# Single-residue changes in a nanobody against a bacterial SIS domain-containing protein

Target, a bacterial SIS domain-containing protein: MRHKKGVEFEYILLYWFFFKLLYLNGDFEDYEEFANQLKILPDNFIKLKEAFEEKADKIAKNTYDSDYMIWIGGNEMWGETYLFSMCILEEMQWFKTKSVRSSEFFHGTLELVDETSTVFLIKGSGKTRVLDERVENFCKERAGKFVVIDPDEYALTGIDEKYRWMISPLMVSTMLVDRLAVYYEKYSHHNLDYRRYYRQFDY

Starting nanobody, numbered sequentially along its chain: QVQLQESGGGLVQPGGSLRLSCAASGTTDYFYAAGWYRQAPGKERELVASIDYDGFENYAESVEGRFTISRDNVKNTLYLQMNSLKPEDTAMYYCRDYDDGSWGQGTQVTVSS

Backbone model:
């Protein structure tokens, strides 16, 4: 059984450190409450991965053979979207992908969407979620394959709603890196460690 | 403009059951990804149950096994079946559509002797 520590543990440590610094500078009055709630994230993320398992399997099964993938990320989701698209799908699985922010999708990328397109949208939980909703409404009736990953659909026991937007990127990281990547490896029959060029010679 | 209206709330004894409904008006093909939330006095709104486009359901730990989300896309109605109700379930319950971000106005559920 492959047992990989989730990326959420690294994020929790970084969150603890970063927000402690803000607290010491007087910039985050609710730090102690937030820090205490982060202690229960590992249990929440075990349940999150269990809940996402079947959907991750279905997503990979239906999309692993796409010629080209468009990955769209909401504001706070951009880092995870870009990381997954480039470092996992392109580098490790050799998929051809393009990533774009929801706020920029309508500046050109919309023209790539038709009944032959495979499009993924990672929705954010914060103030700019309305931009993600605009993208969703455009793509859901136009993309040949349209996948939405929305962390708002998943419960976070013991986490106040005001902190959800700060935690949603960690949820997405766990869902994509820990689960979805494994199912893409399964269906593509392409080991995540294969490389043609990366660090194979000087360039 | 879509309007969401919850109904089915009320007063019930511990251990009882209620079925909440949320009707959408002014549109068709609604509640393909949706959720129920609740807000108890003095607390923040929390997700209780959700259902996505493919029918995958997610539940808060406190209600899992007791509550069931479902939908009827022909009637544009979202449901929450609430069994084995506890005093801790007392809250205002809201429906939410994830596609356009619409919220209902809420229906009160009160569980007490």
């Amino acid at each position: 059984m492959r047992h990989k520590k989730g990326v959420e543990f690294e994020y929790i440590l970084l969150y603890w450190f970063f927000f402690k610094l803000l607290y010491l500078n007087g910039d985050f009055e609710d730090y102690e409450e937030f820090a205490n709630q982060l202690k229960i994230l590992p249990d929440n993320f075990i349940k999150l991965k269990e809940a996402f398992e079947e959907k991750a399997d279905k997503i990979a099964k239906n999309t692993y053979d796409s010629d080209y993938m468009i990955w769209i990320g909401g504001n706070e989701m951009w880092g995870e979207t870009y990381l997954f698209s480039m470092c996992i799908l392109e580098e490790m699985q050799w998929f051809k992908t393009k990533s774009v922010r929801s706020s920029e999708f309508f500046h050109g990328t919309l023209e790539l969407v038709d009944e032959t397109s495979t499009v993924f949208l990672i929705k954010g939980s914060g103030k700019t979620r309305v931009l993600d909703e605009r993208v969703e409404n455009f793509c859901k009736e136009r993309a040949g394959k349209f996948v939405v990953i929305d962390p708002d659909e998943y419960a976070l026991t013991g986490i106040d709603e005001k902190y959800r937007w700060m935690i949603s990127p960690l949820m997405v990281s766990t869902m994509l890196v820990d689960r979805l990547a494994v199912y893409y490896e399964k269906y593509s029959h392409h080991n995540l460690d294969y490389r043609r060029y990366y660090r194979q010679f000087d360039y | 403009q879509v309007q969401l209206q919850e109904s089915g709330g009320g007063l019930v004894q511990p251990g009882g059951s209620l079925r909440l409904s949320c009707a959408a008006s002014g549109t068709t093909d609604y509640f393909y990804a949706a959720g129920w939330y609740r807000q108890a006095p003095g607390k923040e709104r929390e997700l209780v149950a959700s259902i996505d486009y493919d029918g995958f359901e997610n539940y808060a730990e406190s209600v899992e096994g007791r509550f069931t989300i479902s939908r009827d896309n022909v009637k544009n109605t979202l449901y929450l079946q609430m069994n084995s109700l506890k005093p801790e379930d007392t809250a205002m319950y809201y429906c939410r559509d994830y596609d356009d971000g619409s919220w209902g106005q809420g229906t009160q559920v009160t569980v007490s002797s």

All structures and binding outcomes below are computational predictions, and none has been measured.

1. The first candidate changes the starting nanobody, the initial working design, by R96Y. In CDR3, R96 forms a salt bridge with target D152 and lies near the like-charged R129. As far as predicted binding goes, the change is strongly detrimental, and it is dropped. No reliable bound arrangement emerges. Tyrosine cannot replace the charge pairing with D152, and its ring may fit poorly.

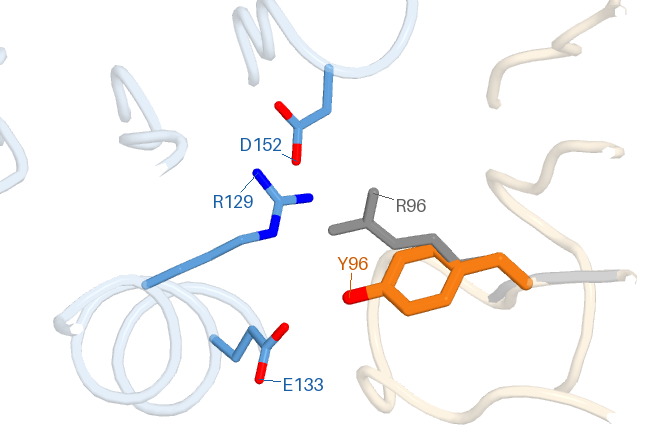
R96Y overlaid on the earlier pose near target R129, E133 and D152, with the old side chain gray, the new one orange and target residues blue. The close-ups each come from a single predicted structure, whose polar contacts are dashed; only those that persist from model to model count as bonds in the text.

2. D100S changes a CDR3 aspartate that only grazes target E133. Predicted binding improves, and this candidate becomes the working design. S100 also just brushes E133, but binder Y32 now packs on target E136 and K140, and binder Y53 trades its hydrogen bond to E136 for packing on V147. Binder D99 no longer sits unfavorably close to the charge of E136. Removing a negative charge beside this acidic helix probably lets the loops settle better.

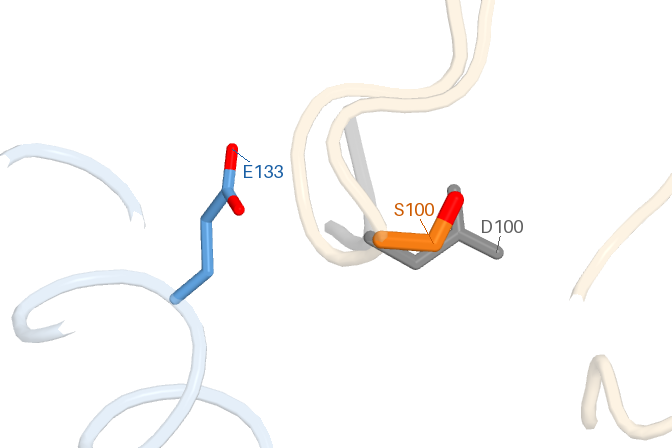
D100S beside target E133.

3. Y53I changes a CDR2 tyrosine that packs on target K55, V147 and V148 and hydrogen-bonds to the V148 backbone. The computed call is that binding is down, so Y53 stays. I53 makes no lasting target contact, and binder D99 loses its packing on E136 and its backbone hydrogen bond to N137. Isoleucine likely lacks the reach and the hydroxyl needed to engage the target strand.

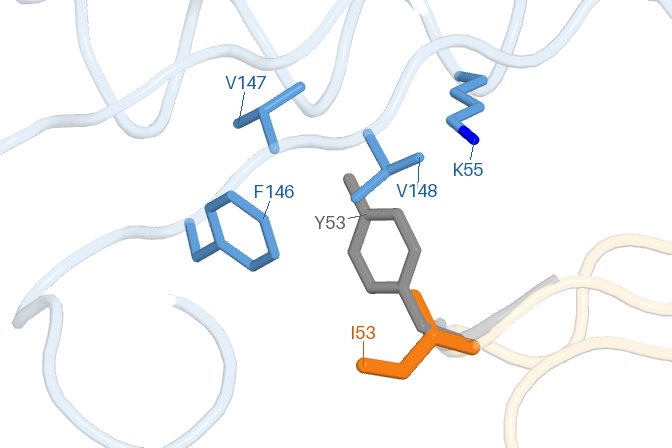
Y53I near target K55, F146, V147 and V148.

4. Y32T changes the CDR1 tyrosine that rests against target E136 and K140. Predicted affinity falls sharply, and the candidate is set aside. T32 has no steady contact, and binder Y53 loses its hold on target V147 and V148. The large ring appears both to cover the helix surface and to support Y53, which a short threonine cannot do.

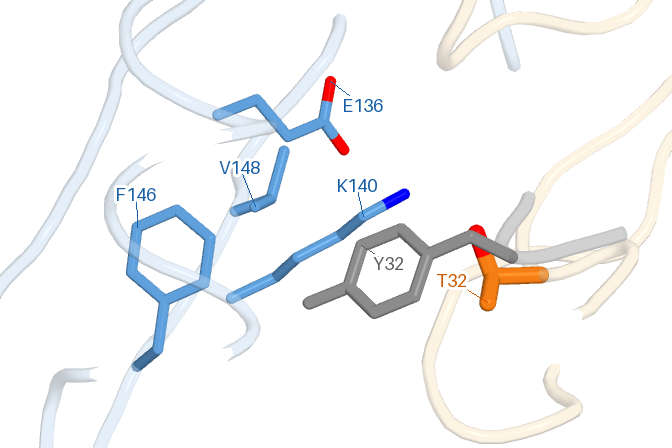
Y32T near target E136, K140, F146 and V148.

5. S100T adds a methyl group to the CDR3 serine at the fringe of target E133. For modelled binding, the change is neutral, and the working design keeps S100. T100 touches E133 just as lightly, which suggests room for either small, uncharged side chain.

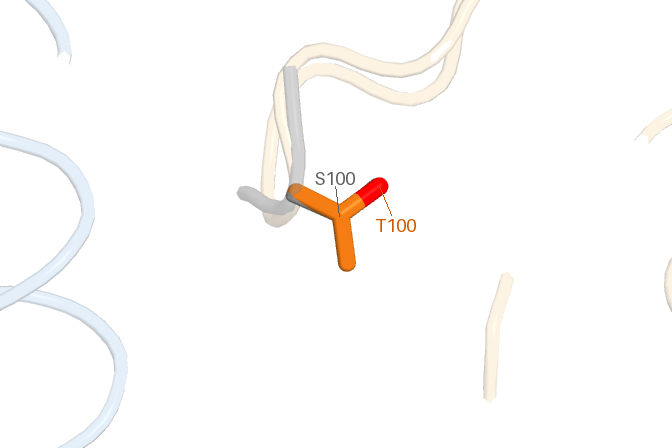
Close-up of S100T, with no target residue near enough to be drawn.

6. N58Y changes a CDR2 asparagine that packs on target Y154. The predicted result is that binding deteriorates severely, and N58 is retained. The model cannot place this candidate on the target with confidence. A tyrosine ring may be too large for the space beside Y154.

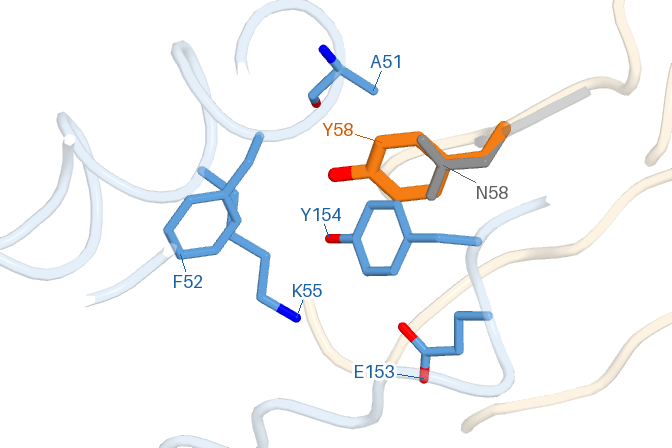
N58Y overlaid on the earlier pose near target A51, K55, E153 and Y154.

7. F56D changes the CDR2 phenylalanine that lies across target E54, K55 and K58. Computed binding is far down, and the change is rejected. No dependable pose is found. Although aspartate could in principle pair with the lysines, it gives up the ring's packing along their aliphatic stems and brings negative charge toward E54, either of which could explain the loss.

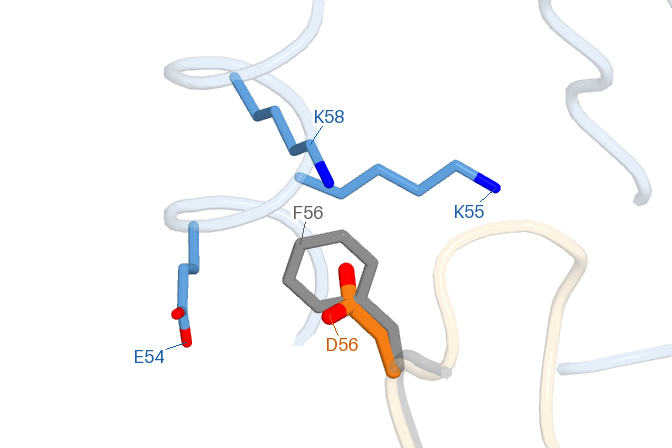
F56D overlaid on the earlier pose near target E54, K55 and K58.

8. S50R changes a CDR2 serine that packs on target E153 and hydrogen-bonds to its backbone. Predicted affinity drops steeply, so S50 stays. The bound geometry becomes uncertain. Arginine complements the acidic loop in charge, but probably cannot fit where serine approaches the backbone so closely.

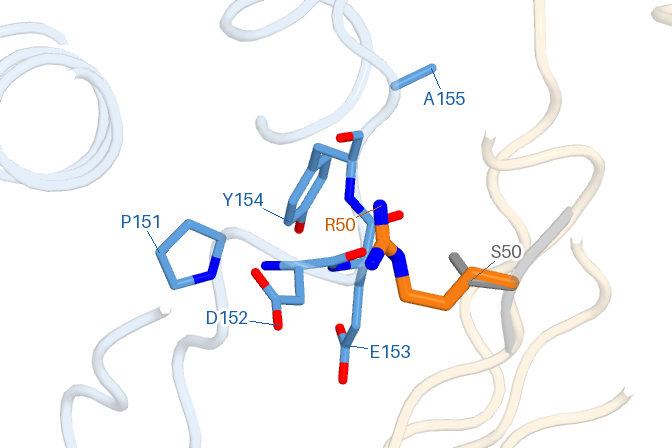
S50R overlaid on the earlier pose near target D152, E153 and Y154.

9. Y98R changes a CDR3 tyrosine that packs on target D152 and E153, hydrogen-bonds to the D152 backbone and uses its own backbone to bond with K123. In terms of predicted binding, the change is highly detrimental and is not kept. The candidate has no convincing docked position. The likely causes are loss of ring packing and added positive charge near target K123 and R129.

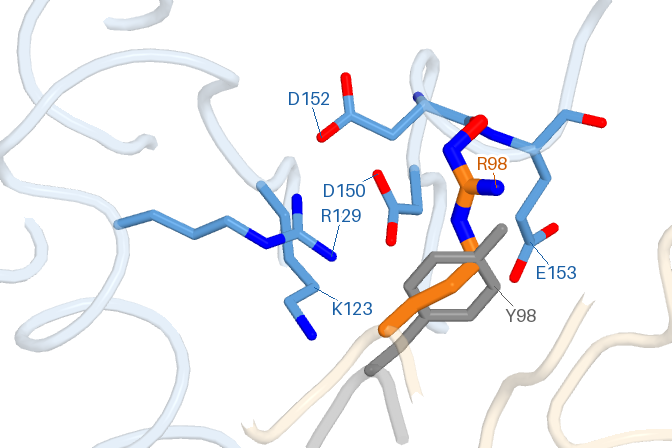
Y98R near target K123, R129, D150, D152 and E153.

10. S50N places an amide at the CDR2 position where serine meets the backbone of target E153. Modelled binding deteriorates greatly, and the working design is unchanged. No trustworthy complex results. Asparagine can hydrogen-bond and is much smaller than arginine, so the shared outcome suggests a site with little room beyond serine.

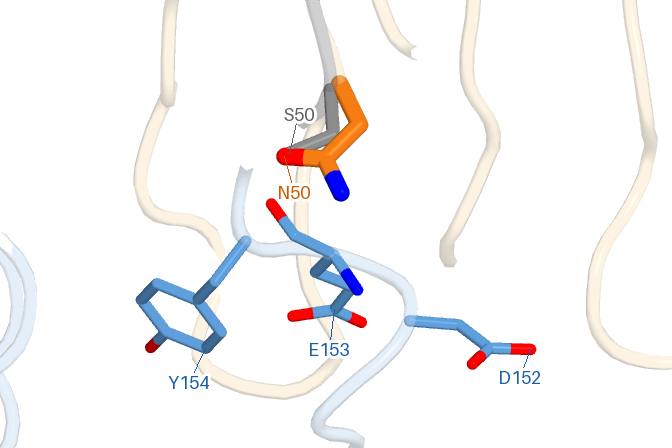
S50N overlaid on the earlier pose near target D152, E153 and Y154.

11. D99S changes a CDR3 aspartate that forms a salt bridge with target K140, packs on E136 and bonds to N137 through its own backbone. Predicted binding is up, and the working design now carries D99S+D100S. S99 hydrogen-bonds to both E136 and K140 and keeps the bond to N137. A neutral hydroxyl can donate to the acid and accept from the lysine, which plausibly outweighs a salt bridge made next to a like charge.

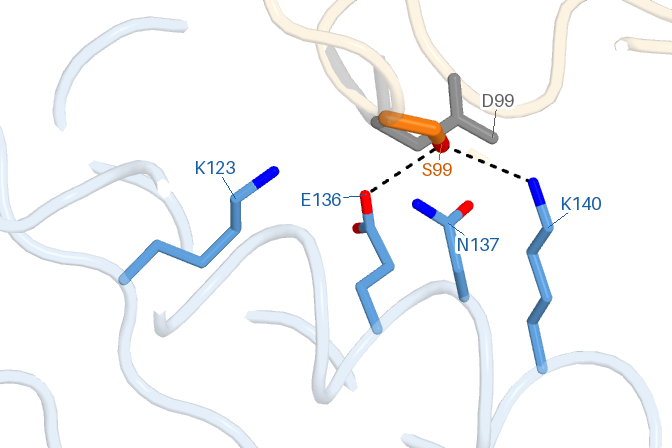
D99S near target K123, E136, N137 and K140.

12. S100V puts a nonpolar side chain at the CDR3 position that skims target E133. Computed affinity is essentially flat, and serine is kept. V100 lightly touches E133 and N137, while the backbone of binder G101 gains a hydrogen bond to E133. With serine, threonine and valine performing alike, the earlier gain here probably comes from removing the aspartate's charge.

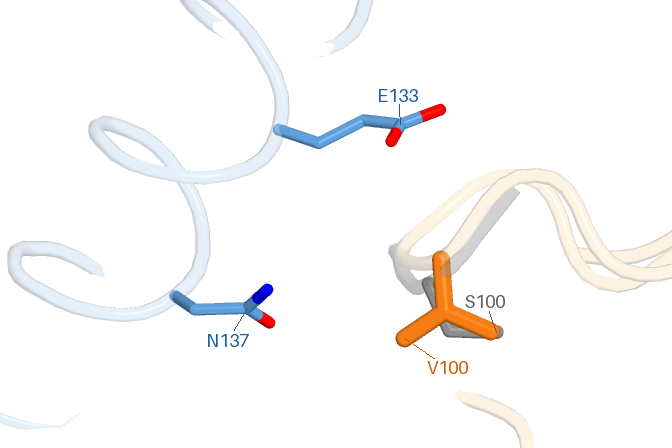
S100V beside target E133 and N137.

13. Y30R changes a CDR1 tyrosine that hydrogen-bonds to target E141. Where predicted binding is concerned, the change is neutral and is not adopted. R30 finds no stable partner, but binder Y32 takes over the bond to E141. Binder Y53 gains a hydrogen bond to E136 while losing packing on K55 and V147. These shifts may offset one another, leaving Y30 dispensable.

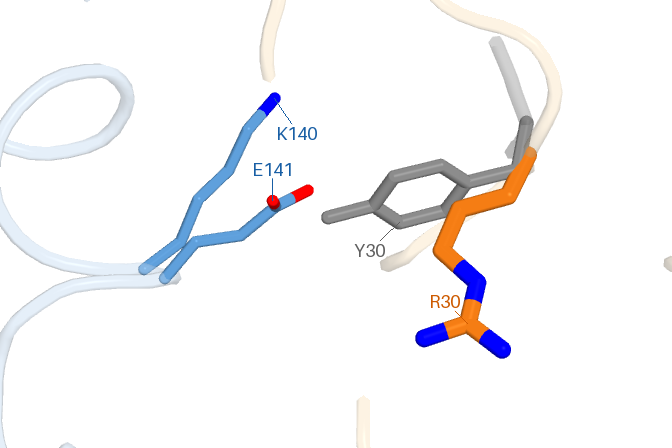
Y30R near target K140 and E141.

14. Y98F removes the hydroxyl from the CDR3 tyrosine that packs on target D152 and E153 and bonds to the D152 backbone. Modelled binding holds steady, and Y98 remains. F98 loses that hydrogen bond but keeps the packing and the backbone bond to K123, while binder Y32 and Y53 shift their contacts. Read alongside Y98R, this suggests that the ring matters more than the hydroxyl.

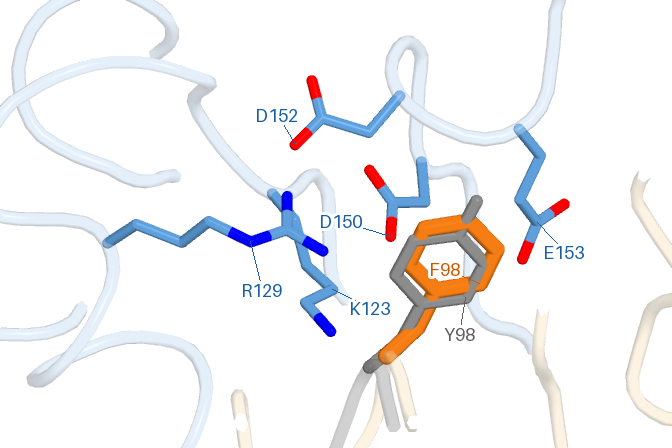
Y98F near target K123, R129, D150, D152 and E153.

15. Y98R is tested again, now with S99 beside it, replacing the ring that rests on target D152 and E153. The predicted call is that binding is far down, and the candidate is discarded. Its placement on the target is again unresolved. The neighboring serine evidently does not make up for the lost aromatic packing.

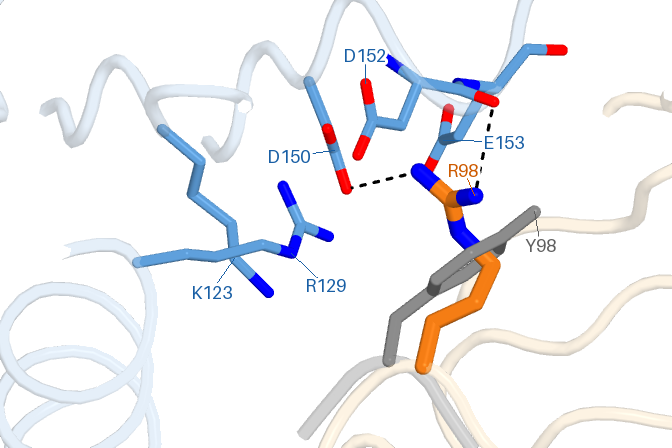
Y98R among target K123, R129, D150, D152 and E153.

16. D54E lengthens a CDR2 acid that packs on target K58 and forms a salt bridge with it. Predicted affinity is about level, so D54 stays. E54 of the binder still packs on K58 but pairs with K55 instead, and binder E61 gains a hydrogen bond to target T157. Exchanging one lysine partner for another appears to be an even trade.

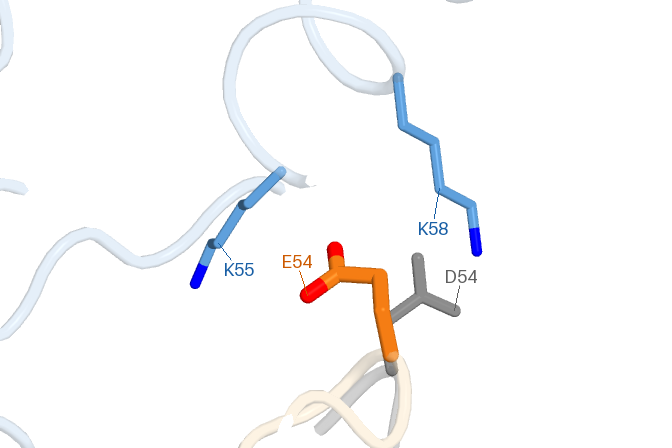
D54E near target K55 and K58.

17. R96W substitutes tryptophan for the CDR3 arginine that pairs with target D152 near R129. For computed binding, the change is severely detrimental, and R96 is retained. No credible pose is obtained. Both aromatic replacements remove the salt bridge and add a rigid ring, so the costs of lost charge and poor fit cannot be separated.

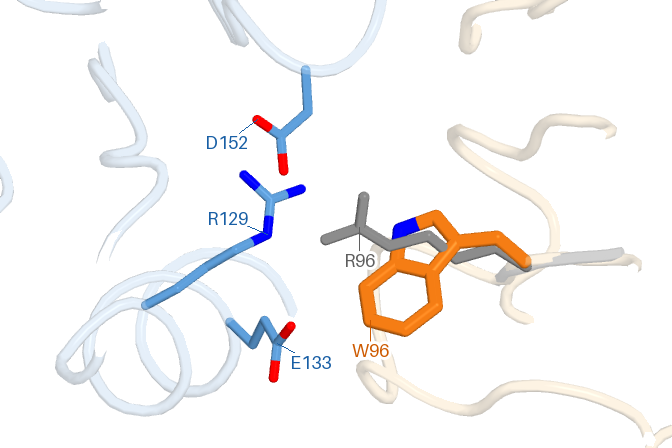
R96W overlaid on the earlier pose near target R129, E133 and D152.

18. G101S adds a side chain to a CDR3 glycine in marginal contact with target E133. Predicted binding holds steady, and the change is not carried forward. S101 hydrogen-bonds to R129 and E133, and binder Y37 and Y98 gain hydrogen bonds to D152 and R129, respectively. The contacts do not explain why these additions bring no clear benefit.

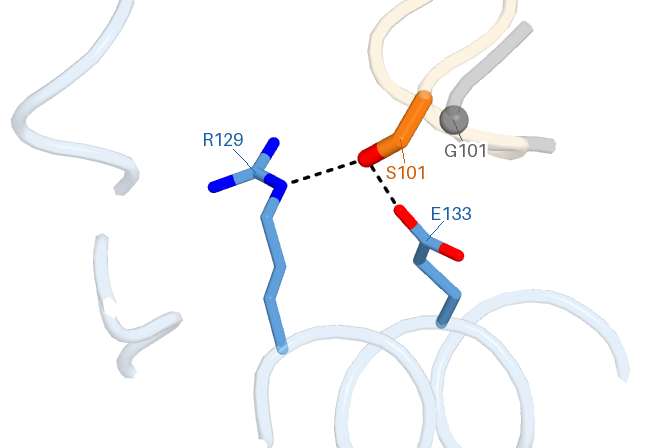
G101S near target R129 and E133.

The best design overall carries D99S+D100S. It has a confidently modelled interface and is predicted to bind far better than the starting nanobody.

Final design: QVQLQESGGGLVQPGGSLRLSCAASGTTDYFYAAGWYRQAPGKERELVASIDYDGFENYAESVEGRFTISRDNVKNTLYLQMNSLKPEDTAMYYCRDYSSGSWGQGTQVTVSS

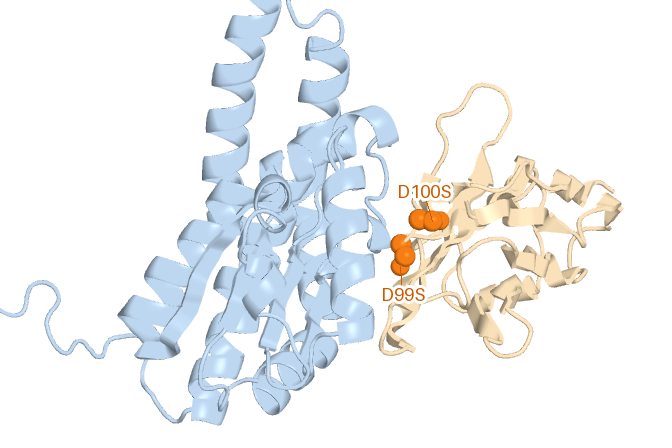
The final complex, with the target pale blue, the binder pale orange and the side chains that differ from the start as orange spheres.

The predictions favor a binder that lays aromatic rings on this charged surface: Y32 on target E136 and K140, Y53 on K55, V147 and V148, F56 on E54, K55 and K58, and tyrosine or phenylalanine at 98 on D152 and E153. Along the target's D152–Y154 loop, they favor arginine at binder position 96, a small serine at 50 and a compact asparagine at 58. Facing the E133–K140 helix, they favor serine at 99 and a small, uncharged residue at 100. Either acid suits position 54, and positions 30 and 101 tolerate the changes tried.

The models argue against aspartate at 99 or 100, larger side chains at 50 or 58, aromatics at 96, and giving up the rings at 32, 53, 56 or 98. Adding a charge to match nearby target residues is not predicted to compensate for lost packing or a poor fit.